# Mutating an antibody Fv against a DUF4351 domain-containing protein

The target is a DUF4351 domain-containing protein from Cyanophyceae.

Target sequence: MRESVIYQDILQKGIAQGLAQGLAQGLAQGFAQGEKQGEVAVILRQLHRFCGPINLEIESRIQSLSKPQLEELSKALLDFTKLADLQQWLDSH

Starting Fv, numbered sequentially along each chain: VH: QVQLVQSGAEVKKPGASVKVSCKASGYTFTDYSMHWVRQAPGQGLEWMGYINPDFGYTKYAQNFQDRVTMTRDTSISTAYMELSRLRSDDTAVYYCARFNNQIDGTMGLDYWGQGTTVTVSS VL: DIVMSQSPSSLSASVGDRVTITCKSSQSLFYEGRNKNYLAWYQQKPGKSPKLLIYWASSRESGVPDRFSGSGSGTDFTLTISSLQPEDFATYYCQQTYYNLTFGQGTKLEIK

Backbone model:
């Protein structure tokens, strides 16, 4: 069986580039999901301290927020003193 | 035709881990959180935690916090629960259940898997 | 965590009887912002998965007979079966869905 050194070199380079691109895209997606997980966890912990216990329905609503909305909430929650303040914020966003 | 189909029964030794799968069909998997509930023989229902399959967010009951891991694979609509450092009192039926946390939903566990029996014995 | 206490632990009754099962929570399950109580009731027959009966304390799930009703608010809740049928032999669980879901210990209903 004959194998072309040139063919094997082109094939290995193509495979390596495809693997590198796939890994970079997968890491970017995994990092974004991990950032949202962490942001939601911190926000829920802070809301518990400022507003008291957060019911599961509101917890789910916060998980559905976009990253920009979560960042806005992280700033706004510093002024909350009760659960009604959180509900009002959620209703307007 | 919402359906949750779990993996088969498992027999494990103390100190091992078990990973139970729950394949969902008949709805958009990422729109509903997936909860895990267990039931020891002759006992009541015990909530273990949930995963939001959309971005992988998890919340665990305090009793399981250091031993349970919940994951999912959205490409095959499957949730997983792994319990490590098993002991004999982890012998139970393990259920996956869909939680209807939609805005107009029930706030209840509306569909359940058939259960997976895990037996932990030496 | 919110502790859920059911009473009685077991109960024996005849077909046609009116049956009540009570459930108490260690904290209020009422949220003024939604005007709702975050409580559900489940039925579990031997060897079967639980089935949702009642949500938001008093709303019946689709397909649940109208002999099942839920009532109560705050910390005190009741499941009522107005005319007990042979197929109602089961264990019944309340569950709070307010914070870190927890179940009552169950009530086993036996039909004489």
């Amino acid at each position: 069986m004959r194998e072309s050194v040139i063919y094997q070199d082109i094939l290995q380079k193509g495979i390596a580039q495809g693997l590198a691109q796939g890994l970079a895209q997968g890491l970017a997606q995994g990092f974004a999901q991990g950032e949202k997980q962490g942001e939601v966890a911190v926000i829920l912990r802070q809301l518990h301290r400022f507003c008291g216990p957060i019911n599961l329905e509101i917890e789910s609503r916060i998980q559905s927020l976009s990253k920009p909305q979560l960042e806005e909430l992280s700033k706004a929650l510093l002024d909350f003193t009760k659960l009604a303040d959180l509900q009002q914020w959620l209703d307007s966003h | 035709q919402v359906q949750l189909v779990q993996s088969g029964a498992e027999v494990k030794k103390p100190g091992a881990s078990v990973k139970v799968s729950c394949k969902a069909s008949g709805y958009t998997f990422t729109d509903y959180s997936m909860h895990w509930v267990r039931q020891a023989p002759g006992q009541g229902l015990e909530w273990m935690g949930y995963i939001n399959p959309d971005f992988g967010y998890t919340k665990y009951a305090q009793n399981f916090q250091d031993r349970v891991t919940m994951t999912r694979d959205t490409s095959i609509s499957t949730a997983y629960m792994e319990l490590s450092r098993l002991r004999s009192d982890d012998t139970a039926v393990y259920y996956c259940a869909r939680f209807n946390n939609q805005i107009d939903g029930t706030m209840g566990l509306d569909y359940w898997g058939q259960g997976t029996t895990v037996t932990v014995s030496s | 965590d919110i502790v859920m206490s059911q009473s009685p632990s077991s109960l024996s009754a005849s077909v046609g009887d009116r049956v009540t099962i009570t459930c108490k929570s260690s904290q209020s399950l009422f949220y003024e912002g939604r005007n709702k109580n975050y409580l559900a009731w489940y039925q579990q027959k031997p060897g079967k998965s639980p089935k949702l009966l009642i949500y938001w304390a008093s709303s019946r799930e689709s397909g649940v007979p109208d002999r099942f009703s839920g009532s109560g608010s705050g910390t005190d809740f009741t499941l009522t079966i107005s005319s007990l049928q042979p197929e109602d032999f089961a264990t019944y669980y309340c569950q709070q869905t307010y914070y870190n879901l927890t179940f009552g210990q169950g009530t086993k209903l036996e039909i004489k």

All structures and effects on binding described here are computed predictions, not laboratory measurements.

## Step 1: VH N to V at position 52, VL R to F at position 34

For tighter binding, is it worth synthesizing this variant of the template (the best design so far, here the starting Fv)?

Prediction: No, it probably binds far worse. In the template, VH N52 in CDR-H2 hydrogen-bonds to target Q63, and VL R34 in CDR-L1 forms a salt bridge with target E57. The variant cannot be placed reliably on the target. Neither hydrophobic replacement can supply those polar interactions, so either or both may be responsible.

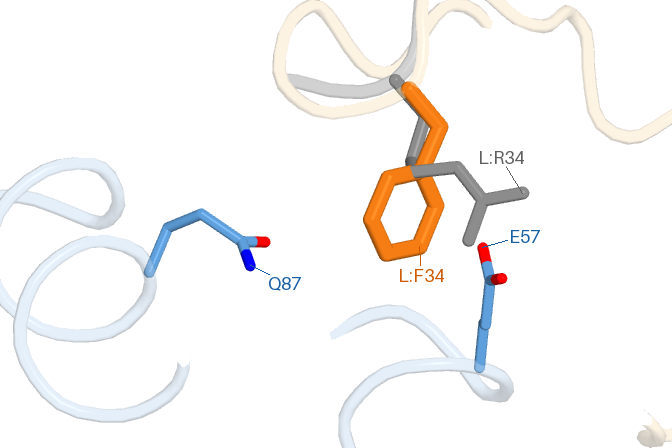
VL R to F at position 34, overlaid on the template's pose near target E57 and Q87, with the old side chain gray, the new one orange and target residues blue. Dashes in these pictures mark polar contacts in a single prediction; the description keeps to bonds found in a majority of the models.

## Step 2: VH Y to V at position 50, VL Y to R at position 38

Does this variant retain, exceed or fall short of the template's binding?

Prediction: It falls far short. VH Y50 in CDR-H2 rests against target L56 and hydrogen-bonds to E59 and Q63, while VL Y38 in CDR-L1 hydrogen-bonds to target E57. No dependable complex emerges without them. Arginine might seem suited to a glutamate, but the paired mutations remove two rings and their hydroxyls.

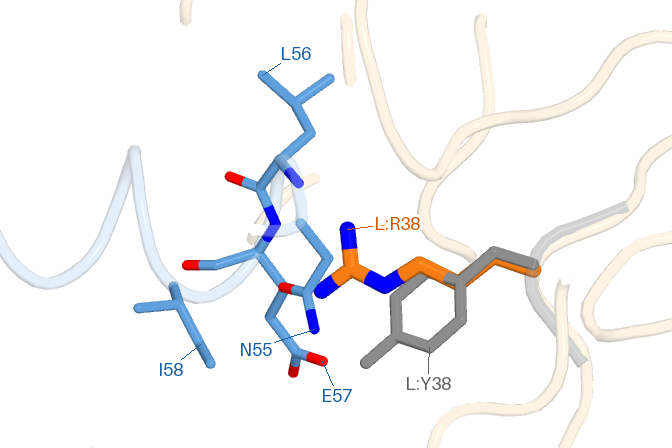
VL Y to R at position 38, overlaid on the template's pose beside target N55 through I58.

## Step 3: VL T to Y at position 97

Does this mutation improve recognition of the target?

Prediction: No, recognition is about the same, and the template stays. Both residues at this CDR-L3 position only graze target L56. Nearby gains and losses may cancel: VL Y99 reaches target P53, for example, while VH M107 leaves target L56.

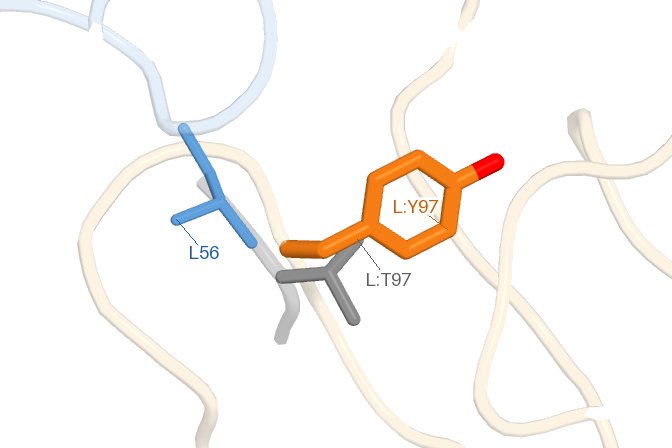
VL T to Y at position 97, beside target L56.

## Step 4: VH M to L at position 107

Could you help me check whether this version is a better binder than the template?

Prediction: No, they are on par, so methionine stays. VH M107 in CDR-H3 lies against target L56 and E57. Leucine keeps only E57, and VH Y50 also slips off target L56. These particular contacts with L56 therefore seem dispensable.

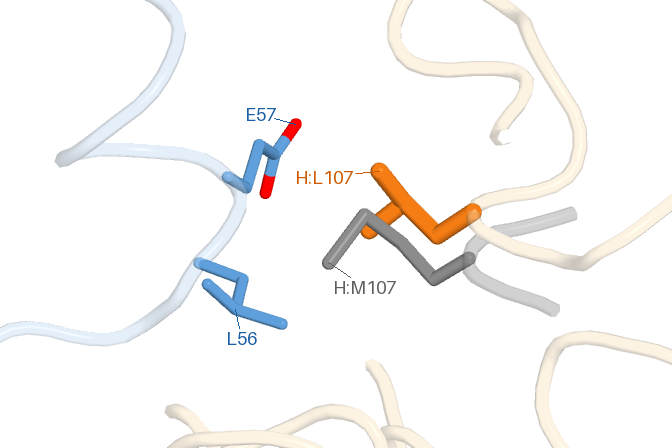
VH M to L at position 107, beside target L56 and E57.

## Step 5: VH D to E at position 54, VH F to Y at position 55

If we swap these in, does the binder hold onto the target any differently?

Prediction: Yes, its hold is far poorer. In CDR-H2, VH D54 only brushes target Q33, but VH F55 nestles against the target's helical K36, Q37, V40 and Q63, with a backbone hydrogen bond to Q37. The variant has no trustworthy placement, so contacts cannot explain why two conservative mutations cost so much.

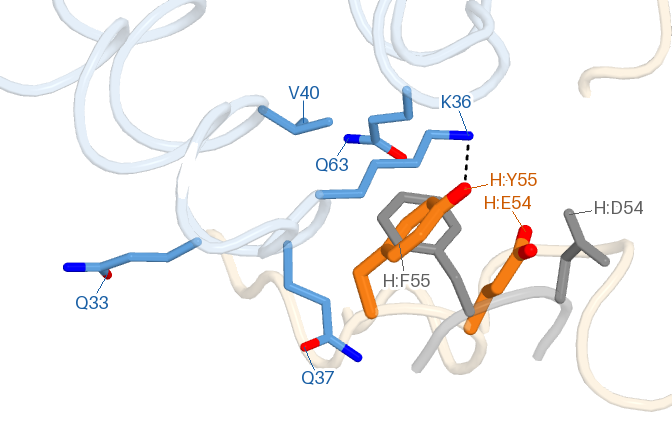
VH D to E at position 54 and F to Y at position 55, with target Q33, K36, Q37, V40 and Q63.

## Step 6: VL T to D at position 97

Is this variant worth synthesizing if my goal is tighter binding?

Prediction: Yes, it likely binds better, and it becomes the template. Where threonine hardly reaches target L56, VL D97 packs against it and makes a backbone-to-backbone hydrogen bond. VL Y38 and Y98 also gain hydrogen bonds to target N55, although VH Y50 and M107 lose their packing with target L56. The benefit may come from how CDR-L3 settles against the target's main chain, as the new charge forms no salt bridge.

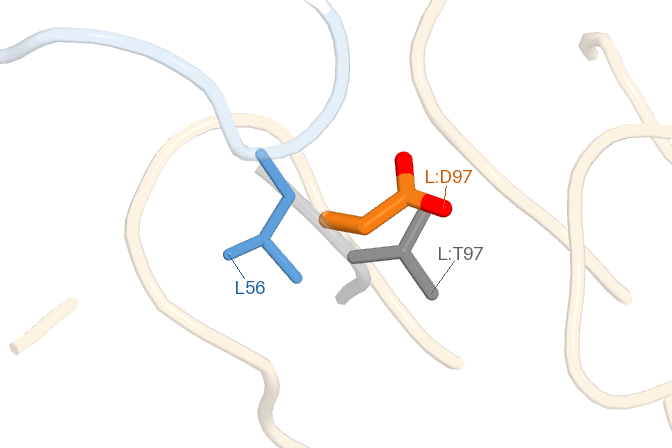
VL T to D at position 97, beside target L56.

## Step 7: VH M to Y at position 107

Does this variant match, exceed or fall short of the new template's binding?

Prediction: It exceeds it, and the mutation is carried forward. VH M107 now touches only target E57. Tyrosine preserves that packing and adds a hydrogen bond to the E57 backbone. A ring that offers both a packing surface and a hydrogen-bonding tip plausibly suits this polar spot.

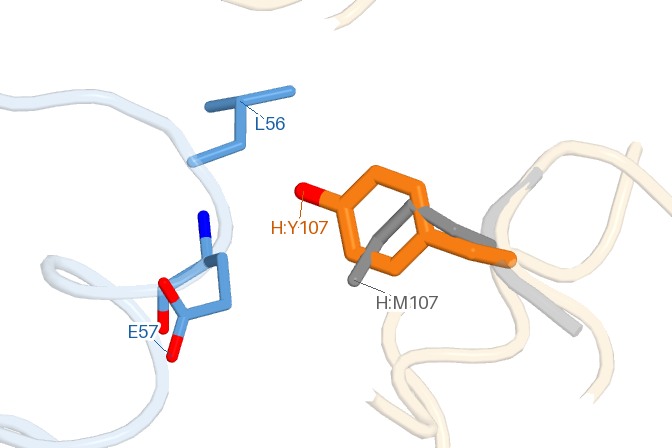
VH M to Y at position 107, beside target L56 and E57.

## Step 8: VL G to P at position 33, VL Y to F at position 99

Do these mutations confer improved recognition?

Prediction: Yes, recognition improves, and both join the template. In CDR-L1, VL G33 makes a backbone hydrogen bond to target Q87, which proline trades for packing against A84 and Q87. In CDR-L3, VL F99 meets target H48 and P53 just as tyrosine does. Proline may also stiffen its loop, but neither mutation is tested alone, so the credit cannot be assigned.

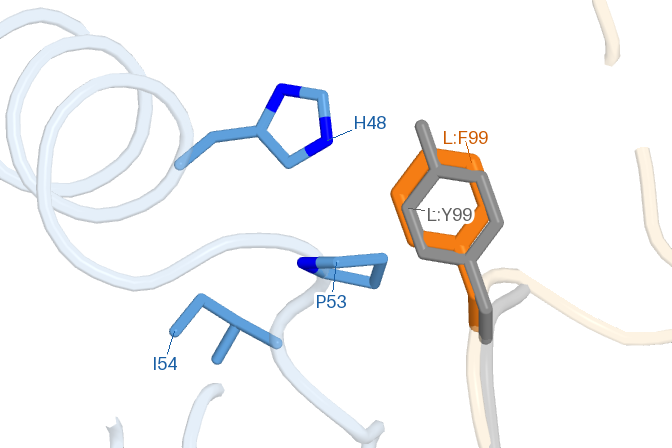
VL Y to F at position 99, with target H48, P53 and I54.

## Step 9: VH F to D at position 55, VL Y to H at position 31

I would be grateful for a check: is this version a better binder than the template?

Prediction: No, it is a far poorer one. VH F55 covers target Q33, K36, Q37, V40 and Q63. VL Y31 in CDR-L1 leans on target I58, L83 and Q87 and hydrogen-bonds to Q87. The variant finds no convincing binding position, perhaps because smaller, more polar residues cover these partly hydrophobic patches poorly.

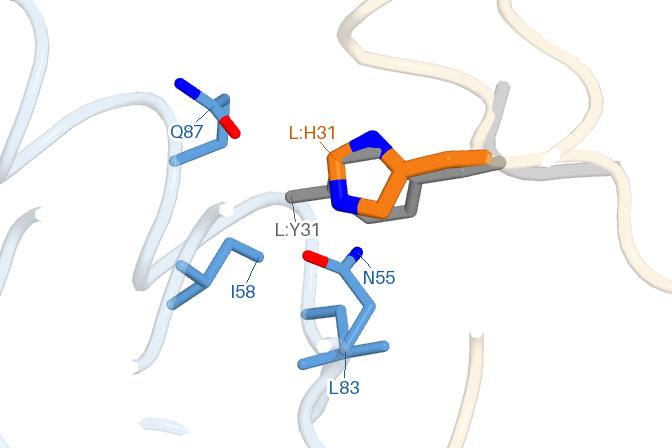
VL Y to H at position 31, overlaid on the template's pose near target N55, I58, L83 and Q87.

## Step 10: VH F to Y at position 55, VH G to D at position 56

With these swapped in, does the binder's hold change?

Prediction: Yes, it weakens. VH Y55 keeps most of phenylalanine's contacts, losing target Q33 but adding a hydrogen bond to the Q63 backbone. VH D56 gains a backbone hydrogen bond to target Q37, which glycine only skims. However, VH D54 and framework residue VH R72 lose their hydrogen bonds to target Q33, and VH Y57 comes off target Q37. The pair may shift CDR-H2 at a cost greater than the new bonds repay.

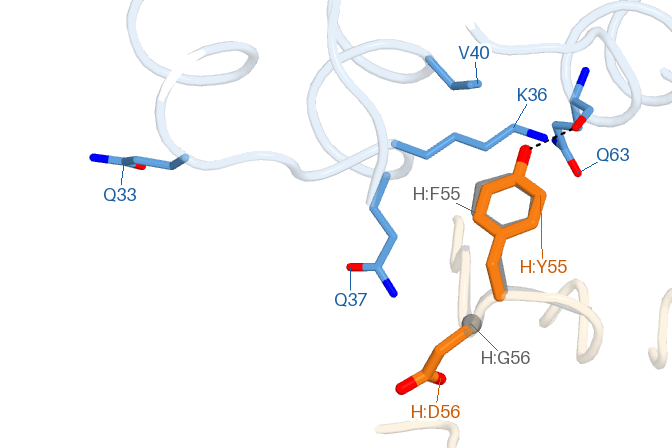
VH F to Y at position 55 and G to D at position 56, with target Q33, K36, Q37, V40 and Q63.

## Step 11: VL Y to W at position 31

Is this one worth making for tighter binding?

Prediction: Probably not; binding looks unchanged, and tyrosine stays. Tryptophan preserves the packing with target I58 and L83 and the hydrogen bond to Q87, while exchanging packing against Q87 for N55. VH Y57 loses touch with target L44. Either large aromatic with a hydrogen-bond donor appears to serve here.

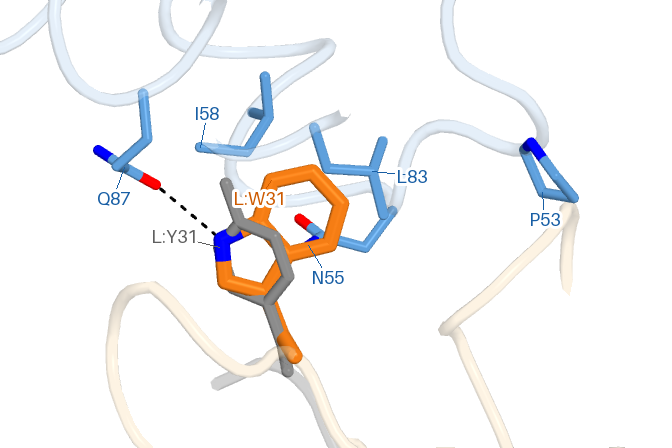
VL Y to W at position 31, with target N55, I58, L83 and Q87.

## Step 12: VH F to D at position 55, VL Y to H at position 38

Does this variant keep, surpass or fall short of the template's binding?

Prediction: It falls short by a wide margin. Aspartate removes the VH F55 ring from the patch around target V40. Histidine shortens VL Y38, which lies against target N55 and E57 and hydrogen-bonds to E57. No reliable complex is modelled. Both variants carrying VH D55 fare badly, which casts suspicion on it, though each includes another mutation.

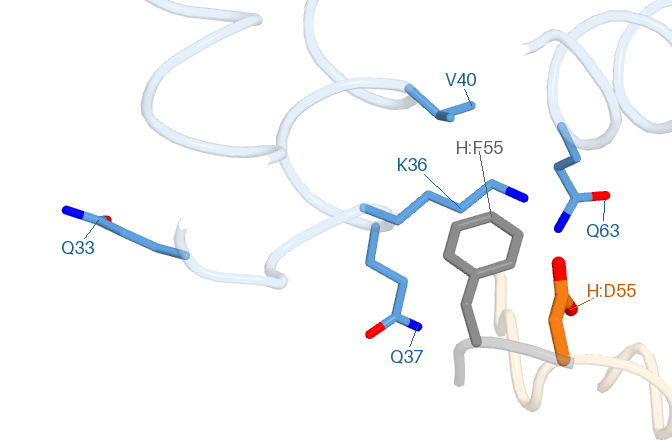
VH F to D at position 55, with target Q33, K36, Q37, V40 and Q63.

## Step 13: VH N to G at position 101

Does this mutation help the binder recognize the target?

Prediction: No, recognition is essentially unaffected, and the template stays. VH N101 in CDR-H3 hydrogen-bonds to target S60, whereas glycine merely brushes E57. That bond apparently adds little, perhaps because water can satisfy the serine equally well.

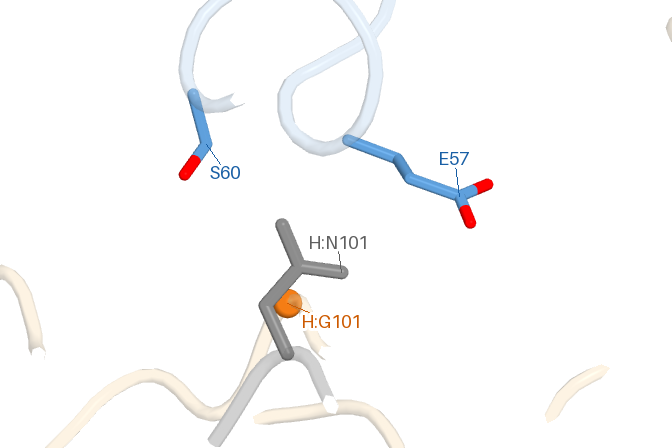
VH N to G at position 101, beside target E57 and S60.

## Step 14: VH Y to R at position 107

Could you check whether this version binds better than the template?

Prediction: No, it is a poorer binder. VH Y107 presses against target E57 and bonds to its backbone, but arginine scarcely reaches L56 or E57 and forms no salt bridge. Contacts with target Q33, A84 and Q87 are also lost elsewhere. Fit seems to matter more here than opposite charge.

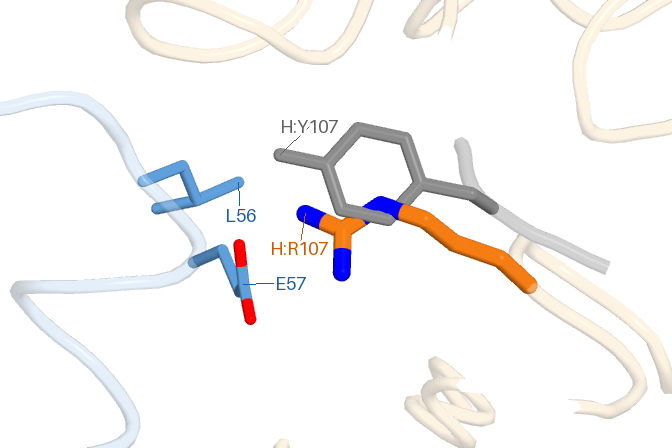
VH Y to R at position 107, beside target L56 and E57.

## Step 15: VH F to E at position 99

If we make this swap, does the binder hold on any differently?

Prediction: Yes, it holds on far worse. VH F99 in CDR-H3 packs against target L56 in the starting design but only grazes it in the template. The variant cannot be placed with confidence, and so light a contact does not explain that. Glutamate may put a charge in hydrophobic surroundings or unsettle the loop.

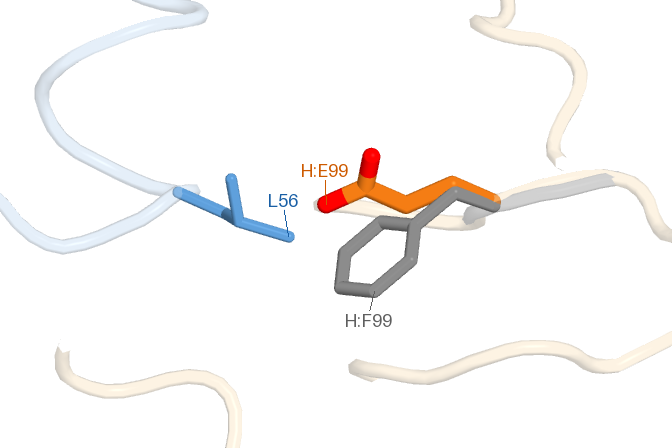
VH F to E at position 99, overlaid on the template's pose near target L56.

## Step 16: VL Y to D at position 38, VL D to Y at position 97

Is this variant worth synthesizing for tighter binding?

Prediction: No, it probably binds worse. VL D38 hydrogen-bonds to target N55 but gives up tyrosine's packing and its bond to E57, whose negative charge may repel it. VL Y97 keeps aspartate's backbone bond to target L56 but loses the packing. Other contacts shift in both directions, and the two mutations' shares cannot be separated.

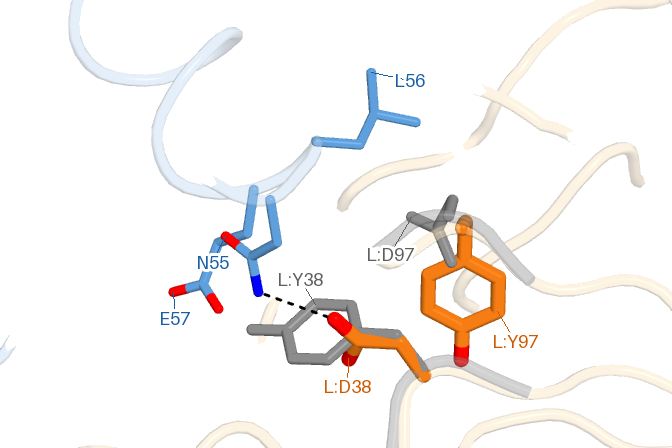
VL Y to D at position 38 and D to Y at position 97, with target N55, L56 and E57.

## Which design comes out best?

The template from step 8 is predicted to bind far better than the start, with a confidently modelled interface. It carries VH M to Y at position 107 and, in VL, G to P at position 33, T to D at position 97 and Y to F at position 99.

Final sequence: VH: QVQLVQSGAEVKKPGASVKVSCKASGYTFTDYSMHWVRQAPGQGLEWMGYINPDFGYTKYAQNFQDRVTMTRDTSISTAYMELSRLRSDDTAVYYCARFNNQIDGTYGLDYWGQGTTVTVSS VL: DIVMSQSPSSLSASVGDRVTITCKSSQSLFYEPRNKNYLAWYQQKPGKSPKLLIYWASSRESGVPDRFSGSGSGTDFTLTISSLQPEDFATYYCQQDYFNLTFGQGTKLEIK

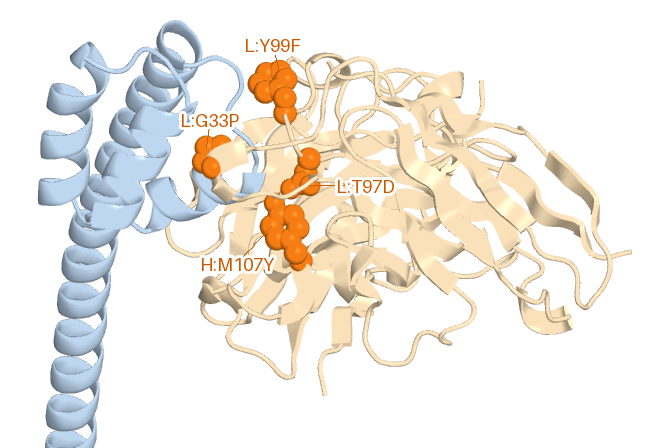
The final complex, with the target pale blue, the binder pale orange and side chains that differ from the start as orange spheres.

## What does this target want from a binder?

Along target N55, L56 and E57, the predictions favor close packing combined with main-chain hydrogen bonds, supplied by VL D97, VL Y98 and VH Y107. They also favor keeping polar partners for target E57: tyrosine at VL 38 and arginine at VL 34.

On the helical surface around target Q37, V40 and Q63, they favor leaving CDR-H2 intact. Aromatic VH F55 and Y57 provide packing, VH Y50 and N52 hydrogen-bond to target Q63, and VH K59 pairs with target E59. Near target I58, L83 and Q87, either tyrosine or tryptophan suits VL 31. VL P33 is favored together with VL F99, which covers target H48 and P53.

VH 101 tolerates losing its side chain. The predictions argue against glutamate at VH 99 and arginine at VH 107 and, from paired mutations only, against replacing VH F55 or VL Y38. Neither an extra hydrogen bond nor an opposite charge reliably improves predicted binding when the surrounding contacts suffer.